# Designing a minibinder for ClpS, step by step

The target is the ATP-dependent Clp protease adapter protein ClpS.

Target sequence: MSESITTLPKKSRRLKEEEEQKTKRQPPYNVILLNDDDHTFEYVIFMLQKLFGHPPERGMQMAKEVHTTGRVIVMTTALELAELKRDQIHAFGPDPLIDRCKGSMSATIEPAPI

Starting binder sequence: LRMYDENAADFSKEEKEFALKYLRLVEKEMGKDKKMKKYIKKLRKLVEESGSEELYQEFLKINKEMFKYMMREYGQ

Structure prediction before any mutation:
Amino acid sequence: MSESITTLPKKSRRLKEEEEQKTKRQPPYNVILLNDDDHTFEYVIFMLQKLFGHPPERGMQMAKEVHTTGRVIVMTTALELAELKRDQIHAFGPDPLIDRCKGSMSATIEPAPI
Amino acid sequence: LRMYDENAADFSKEEKEFALKYLRLVEKEMGKDKKMKKYIKKLRKLVEESGSEELYQEFLKINKEMFKYMMREYGQ
């Protein structure tokens, strides 16, 4: 049905334009690693290499960023992959070097507003 | 975040155990690199002979140097 209803298409076209604007502006998602006191720098570097392929130097920089600012974006991607990566961080496990480590590090995702 | 508790004057029991485990993991990933091999052997020996603040500080120094080397090899 390409162009049969003049009244309904006009009203629907404006609504469709708003929906298409929303869809066109649907952002990718940031995967954000959150700081804590129960994991080491080496742990973060190892995890970021295994889960994201980040080289150890980049993982070190991200570890310093999260340490100083409380958070760091480790990846920006589509929603479903961002959710998988968040879940992979949550499933990575505790840092065995630190007995008080209660589990995996925490991560969250949020839309990138560009 | 924490690194091998740089504020401690000595290794804890759990730190020694985890350090050895971490060194084995690094050896598994980078054990073909001769520099990494020597570094891991040295660090493992320092953990086994630990008991002084000087050896602990040397361990931290060598461990940090190993990070820099690893990042250079994989930071391409």

Every structure and outcome here is a computed prediction, and none has been tested by experiment.

## Step 1: Lys32 and Met66

Problem: The binder gets proline in place of Lys32, in a loop, and phenylalanine in place of Met66, in helix 3. Neither original residue has a lasting contact with ClpS. Would the complex be more or less stable?

Solution: About equally stable, by prediction, so the starting design remains the incumbent, the best so far. The variant cannot be placed reliably on ClpS, leaving its contacts unknown.

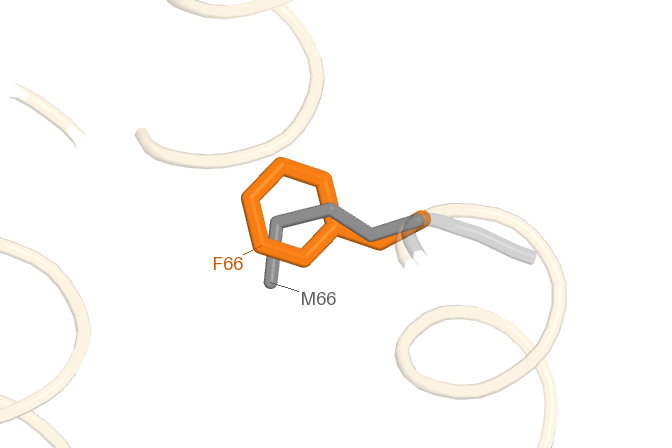
Phenylalanine in place of binder Met66, overlaid on the earlier pose, with the old side chain gray and the new one orange; target residues, blue in close-ups, are too distant to appear. The close-ups each come from a single predicted structure, whose polar contacts are dashed; the discussion ignores those that don't recur across predictions.

## Step 2: Phe18

Problem: In helix 1, binder Phe18 rests against target Leu97. Does asparagine in place of Phe18 help or harm binding?

Solution: It harms predicted binding, and the incumbent stays. No dependable pose emerges, but a small polar amide is probably a poorer partner for leucine than a broad hydrophobic ring.

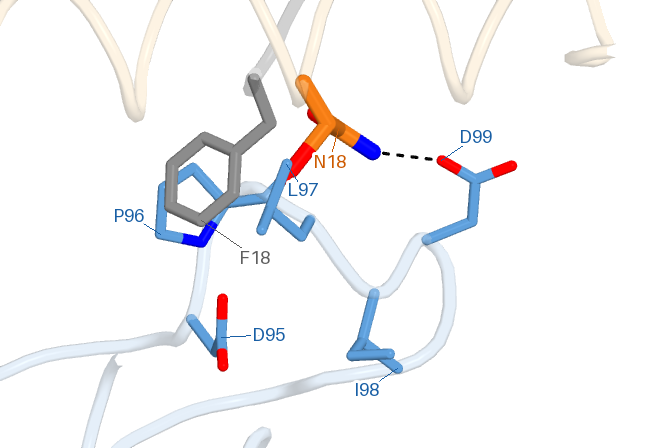
Asparagine in place of binder Phe18, beside target residues Asp95 through Asp99.

## Step 3: Arg2 and Tyr4

Problem: The binder's N-terminal loop takes isoleucine in place of Arg2 and phenylalanine in place of Tyr4. Arg2 touches target Asp37 and Ile98, shares a backbone hydrogen bond with His39, and lies near the similarly charged Arg100. Binder Tyr4 only grazes target Glu42. Is binding diminished?

Solution: No, predicted binding is about the same, and the incumbent is kept. Ile2 contacts target Asp37 through Thr40 and Ile98, with backbone bonds to His39 and Phe41. Binder Phe4 still just brushes target Glu42. The added contacts bring the pair no clear benefit.

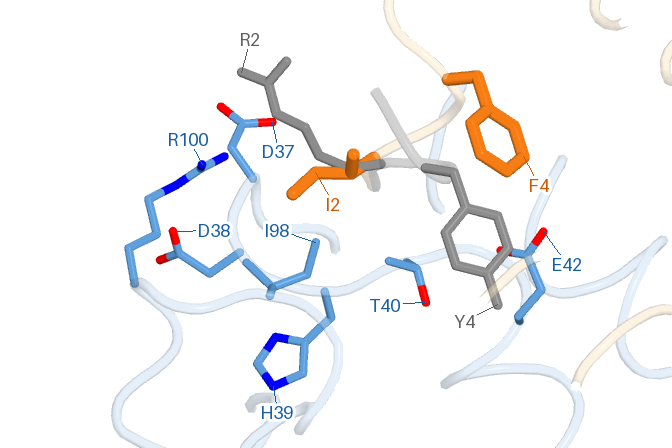
Isoleucine and phenylalanine in place of binder Arg2 and Tyr4, with target Asp37 through Thr40, Glu42, Ile98 and Arg100.

## Step 4: Phe18

Problem: With leucine in place of Phe18, the binder's helix 1 contact with target Leu97, would the complex be more or less stable?

Solution: Less stable, as modelled, so Phe18 stays. The variant's placement is uncertain. Since both leucine and asparagine fall short, the ring's size or flat shape may matter beyond simple hydrophobicity.

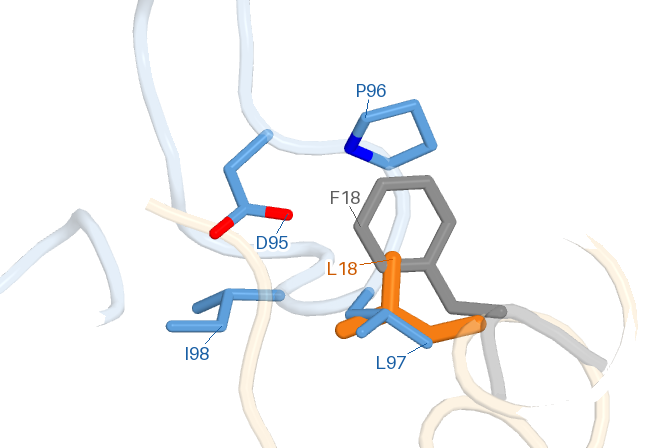
Leucine in place of binder Phe18, overlaid on the earlier pose beside target Asp95 through Ile98.

## Step 5: Lys21

Problem: Binder Lys21, in helix 1, makes only glancing contact with target Pro96. Does arginine in place of Lys21 help or harm?

Solution: It helps predicted binding greatly, and this variant becomes the incumbent. The binder shifts, bringing Arg21 against target Met60. Binder Phe18 leaves target Leu97 for Phe41 and Met60, while binder Tyr22 gains target Ile45. Arginine keeps the charge but has a broad, flat tip, which may favor an arrangement that covers more hydrophobic surface.

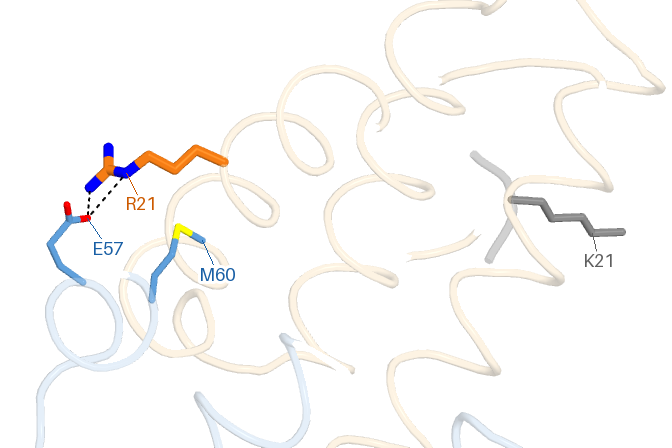
Arginine in place of binder Lys21, near target Glu57 and Met60, with the old binder overlaid on the new pose.

## Step 6: Arg2

Problem: Binder Arg2 now forms backbone hydrogen bonds with target His39 and Phe41, touches Ile98 and sits near Arg100. Is binding diminished with lysine in place of Arg2?

Solution: Yes, predicted binding is sharply diminished, and Arg2 stays. There is no trustworthy pose to explain why. Lysine preserves the charge, and isoleucine is tolerated in step 3's pair, so charge alone cannot account for it.

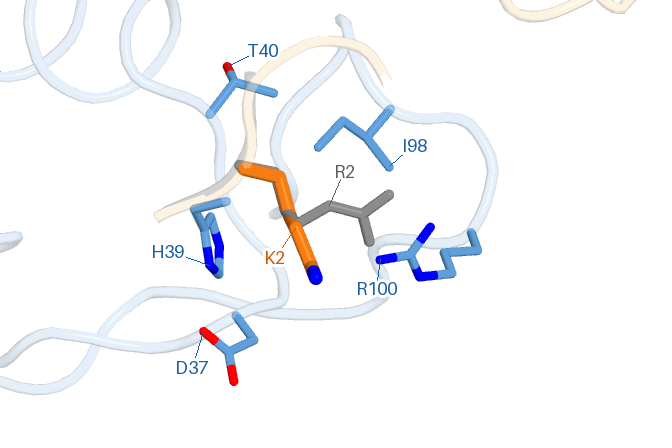
Lysine in place of binder Arg2, with target Asp37, His39, Thr40, Ile98 and Arg100.

## Step 7: Tyr4 and Lys68

Problem: The binder receives arginine in place of Tyr4, which skims target Glu42, and tyrosine in place of Lys68, which meets target Pro96 from helix 3. Would the complex be more or less stable?

Solution: More stable, by prediction, and both substitutions join the incumbent. The pose moves again: Arg4 lies against target Leu97, while Tyr68 has no persistent partner. Binder Asp5 now hydrogen bonds to the backbone of target Leu97 and Asp99 and touches Ile98. Binder Arg2, Met3 and Phe18 lose their contacts with target Phe41. The new hold on the target's Leu97 loop plausibly outweighs those losses, though neither substitution can be credited alone.

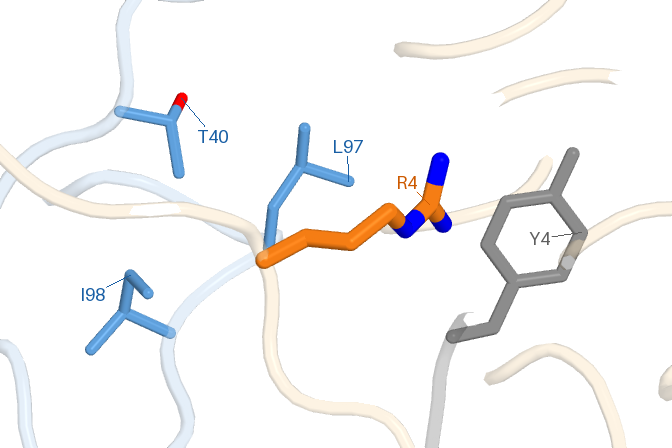
Arginine in place of binder Tyr4, near target Thr40, Leu97 and Ile98, with the old binder overlaid on the new pose.

## Step 8: Arg21 and Gly31

Problem: Binder Arg21 now leans on target Phe46, while binder Gly31 sits in a loop without a regular partner. Does glutamate in place of each help or harm?

Solution: It harms predicted binding badly, and the incumbent stands. Neither glutamate engages ClpS steadily, and the binder moves. Its Asp5 loses the backbone bond to target Leu97, its Glu15 leaves that same residue, and its Phe18 leaves target Phe46. Losing arginine's packing may unseat helix 1, although replacing a flexible glycine could also contribute.

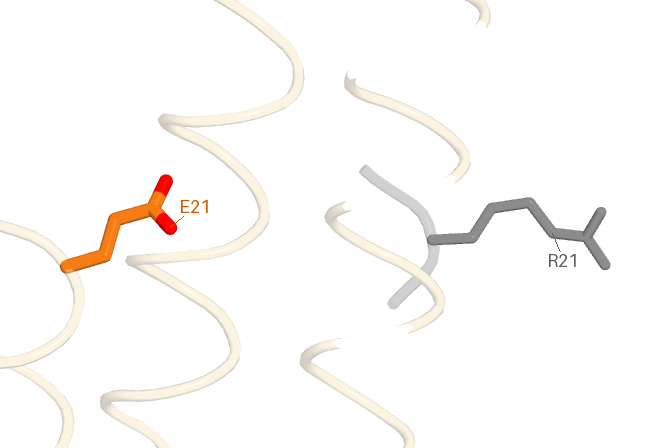
Glutamate in place of binder Arg21, with the old binder overlaid on the new pose and no target residue near enough to draw.

## Step 9: Glu15

Problem: Binder Glu15, in helix 1, lies against target Leu97. Is binding diminished with lysine in place of Glu15?

Solution: Yes, heavily, according to the prediction, so Glu15 is retained. Lys15 keeps the contact with target Leu97 and even adds a salt bridge to Asp99, so the contacts do not explain the loss. An attractive charge pair does not guarantee a better design.

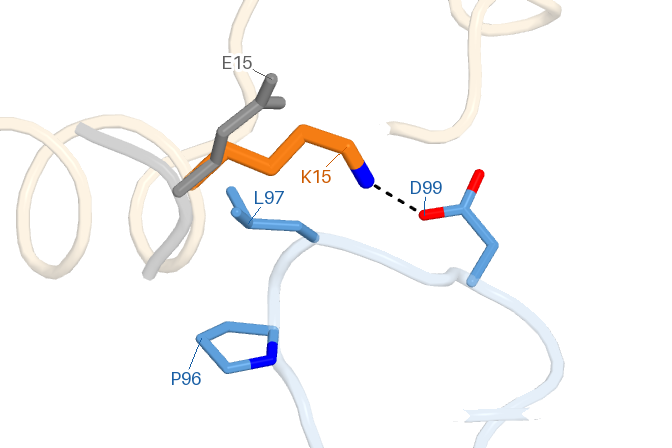
Lysine in place of binder Glu15, with target Pro96, Leu97 and Asp99.

## Step 10: Glu14 and Tyr22

Problem: The binder's helix 1 gets tryptophan in place of Glu14, which hardly reaches target Pro96, and histidine in place of Tyr22, which covers target Glu42 and Ile45. Would the complex be more or less stable?

Solution: Far less stable, as computed, and neither substitution is kept. The pose is unresolved. Histidine may cover target Ile45 poorly, or the bulky tryptophan may interfere; this step cannot separate the two.

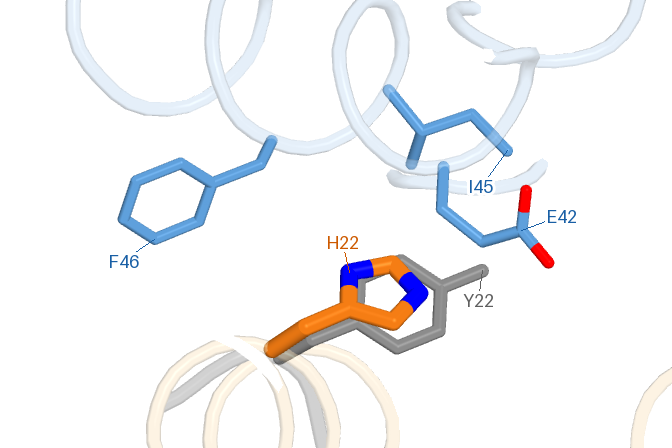
Histidine in place of binder Tyr22, with target Glu42, Ile45 and Phe46.

## Step 11: Leu25

Problem: Binder Leu25, in helix 1, nestles among target Phe46, Gln49 and Pro56. Does alanine in place of Leu25 help or harm?

Solution: It harms modelled binding severely, so the incumbent holds. The new contacts cannot be read with confidence, but alanine's single methyl group is probably too short to fill this largely nonpolar patch.

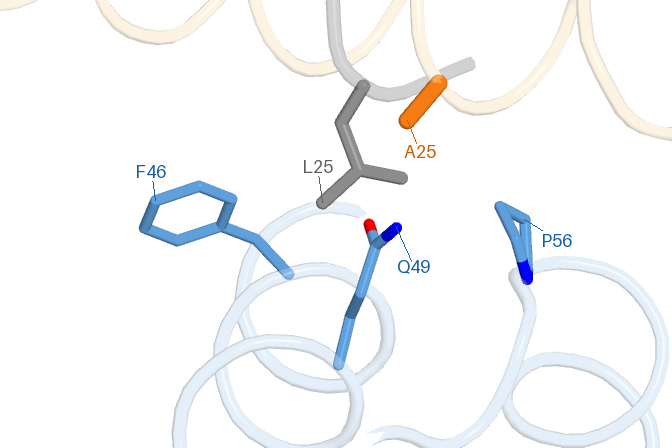
Alanine in place of binder Leu25, with target Phe46, Gln49 and Pro56.

## Step 12: Arg2 and Leu25

Problem: The binder takes serine in place of Arg2 and asparagine in place of Leu25. The arginine touches target Asp37 and Ile98 and bonds to the His39 backbone; the leucine meets target Phe46, Gln49 and Pro56. Is binding diminished?

Solution: Yes, predicted binding falls steeply, and the pair is dropped. Ser2 keeps the bond to target His39 and adds hydrogen bonds to Arg100 and the Asp37 backbone. Binder Asn25 hydrogen bonds to target Gln49. Elsewhere, binder Met3 regains target Phe41, while binder Gly75 loses its bond to target Lys64. The new polar contacts apparently cannot replace the lost packing, which fits the alanine result at position 25, though serine may share the blame.

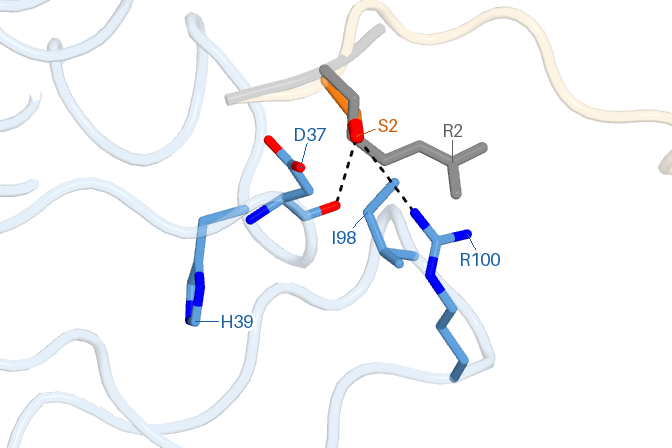
Serine in place of binder Arg2, with target Asp37, His39, Ile98 and Arg100.

## Step 13: Leu1

Problem: The binder's N-terminal Leu1 fills a pocket lined by target His39, Phe41, Val44, Ala63, Val66 and His67. Its backbone hydrogen bonds to target Asn35, Asp36 and His67. With serine in place of Leu1, would the complex be more or less stable?

Solution: Much less stable, by prediction, and Leu1 stays. No reliable pose results. Small, polar serine would likely leave the hydrophobic pocket mostly empty.

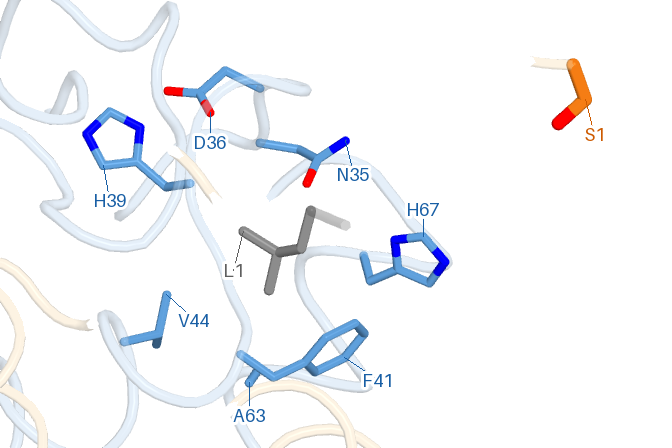
Serine in place of binder Leu1, overlaid on the earlier pose among target Asn35, Asp36, His39, Phe41, Val44, Ala63 and His67.

## Step 14: Leu1 and Phe67

Problem: The binder gets lysine in place of Leu1, the pocket residue, and isoleucine in place of Phe67, which contacts target Phe41 and Met60 from helix 3. Does the pair help or harm?

Solution: It harms predicted binding greatly, leaving the incumbent unchanged. The variant's position is uncertain. Burying lysine's charge is probably costly, and isoleucine may cover less than the ring it replaces, but their effects cannot be told apart.

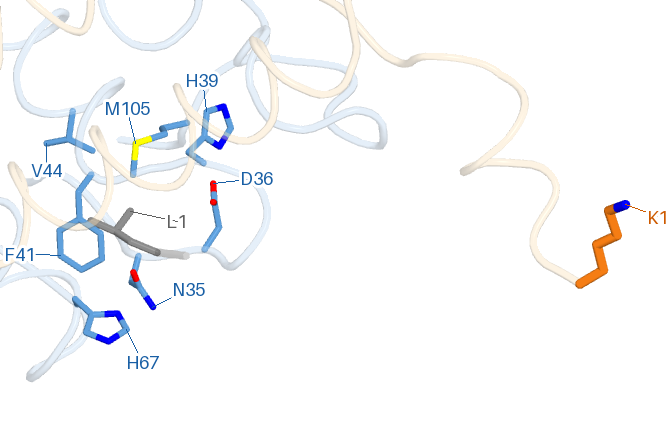
Lysine in place of binder Leu1, overlaid on the earlier pose among target Asn35, Asp36, His39, Phe41, Val44, His67 and Met105.

## Step 15: Leu1

Problem: Binder Leu1 combines pocket packing with backbone bonds to target Asn35, Asp36 and His67. Is binding diminished with phenylalanine in place of Leu1?

Solution: Yes, computed binding is far weaker, so leucine remains. The ring occupies the pocket and reaches target Met105, and the bond to His67 survives. However, the bonds to target Asn35 and Asp36 and the His39 contact disappear, as does binder Gly75's bond to target Lys64. The larger side chain seems to fit only by displacing the backbone.

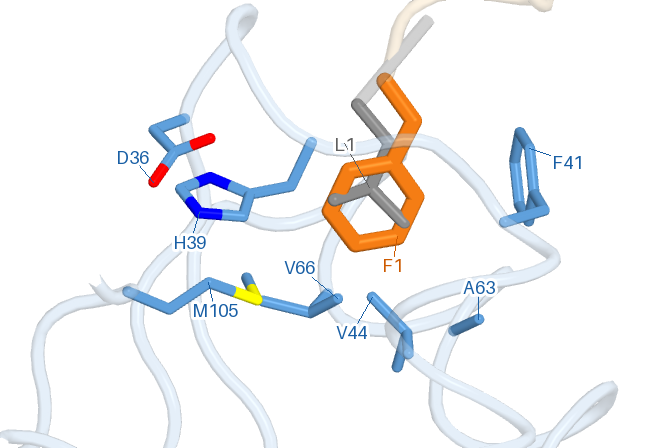
Phenylalanine in place of binder Leu1, with target Asp36, His39, Phe41, Val44, Ala63, Val66 and Met105.

## Step 16: Leu1 and Arg2

Problem: The binder receives histidine in place of Leu1, in the pocket, and valine in place of Arg2, which meets target Asp37, His39 and Ile98. Would the complex be more or less stable?

Solution: Far less stable, as modelled, and the incumbent is kept. No convincing pose emerges. A polar ring may suit the pocket poorly, though valine's share of the loss is unknown.

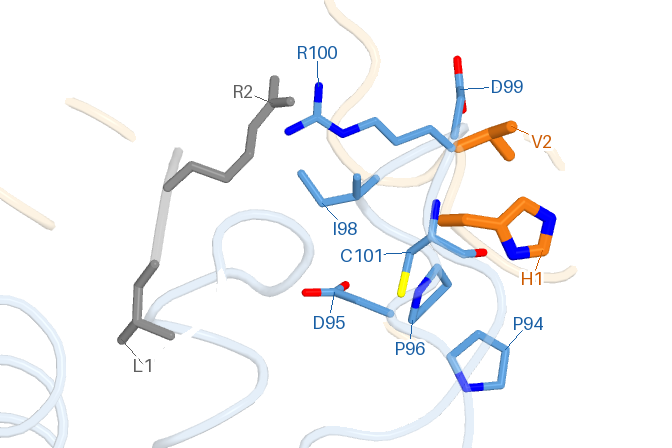
Histidine and valine in place of binder Leu1 and Arg2, overlaid on the earlier pose, with target Pro94, Asp95, Pro96 and Ile98 through Cys101.

## What ClpS wants from a binder

The best design comes from step 7, with arginine in place of both Tyr4 and Lys21, and tyrosine in place of Lys68. It is predicted to bind far better than the start, and its interface is modelled with confidence.

Final binder sequence: LRMRDENAADFSKEEKEFALRYLRLVEKEMGKDKKMKKYIKKLRKLVEESGSEELYQEFLKINKEMFYYMMREYGQ

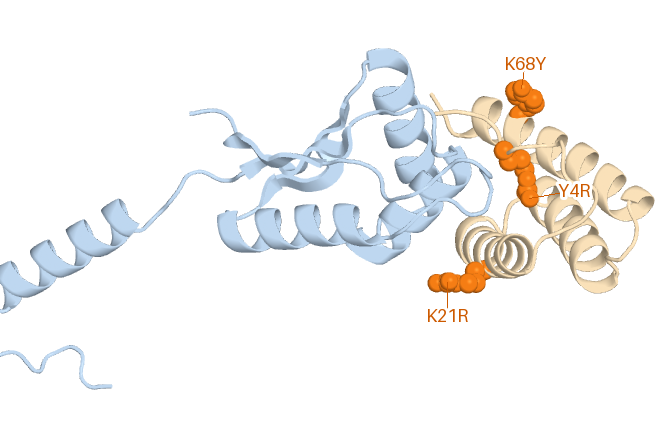
The final complex, with ClpS pale blue, the binder pale orange and the side chains that differ from the start as orange spheres.

The predictions favor an N-terminal leucine that fills the hydrophobic pocket while its backbone bonds to target Asn35, Asp36 and His67. Behind it, binder Arg2 pairs with the backbone of target His39, and binder Arg4 and Asp5 hold the target loop from Leu97 to Asp99.

Along the binder's helix 1, they favor glutamate at 15, an aromatic ring at 18, arginine at 21 and a leucine-sized hydrophobic group at 25. Together with Tyr22, these cover target Glu42, Ile45, Phe46, Pro56 and Leu97. From helix 3, binder Phe67, Met70 and Met71 gather around target Met60, and binder Asn63 bonds to target Glu42, although no step isolates their roles.

The predictions argue against polar, charged or bulkier residues at binder position 1, lysine at 2, 15 or 21, and smaller side chains at 18 or 25. On this surface, they favor preserving snug packing and backbone hydrogen bonds over adding polar side-chain contacts.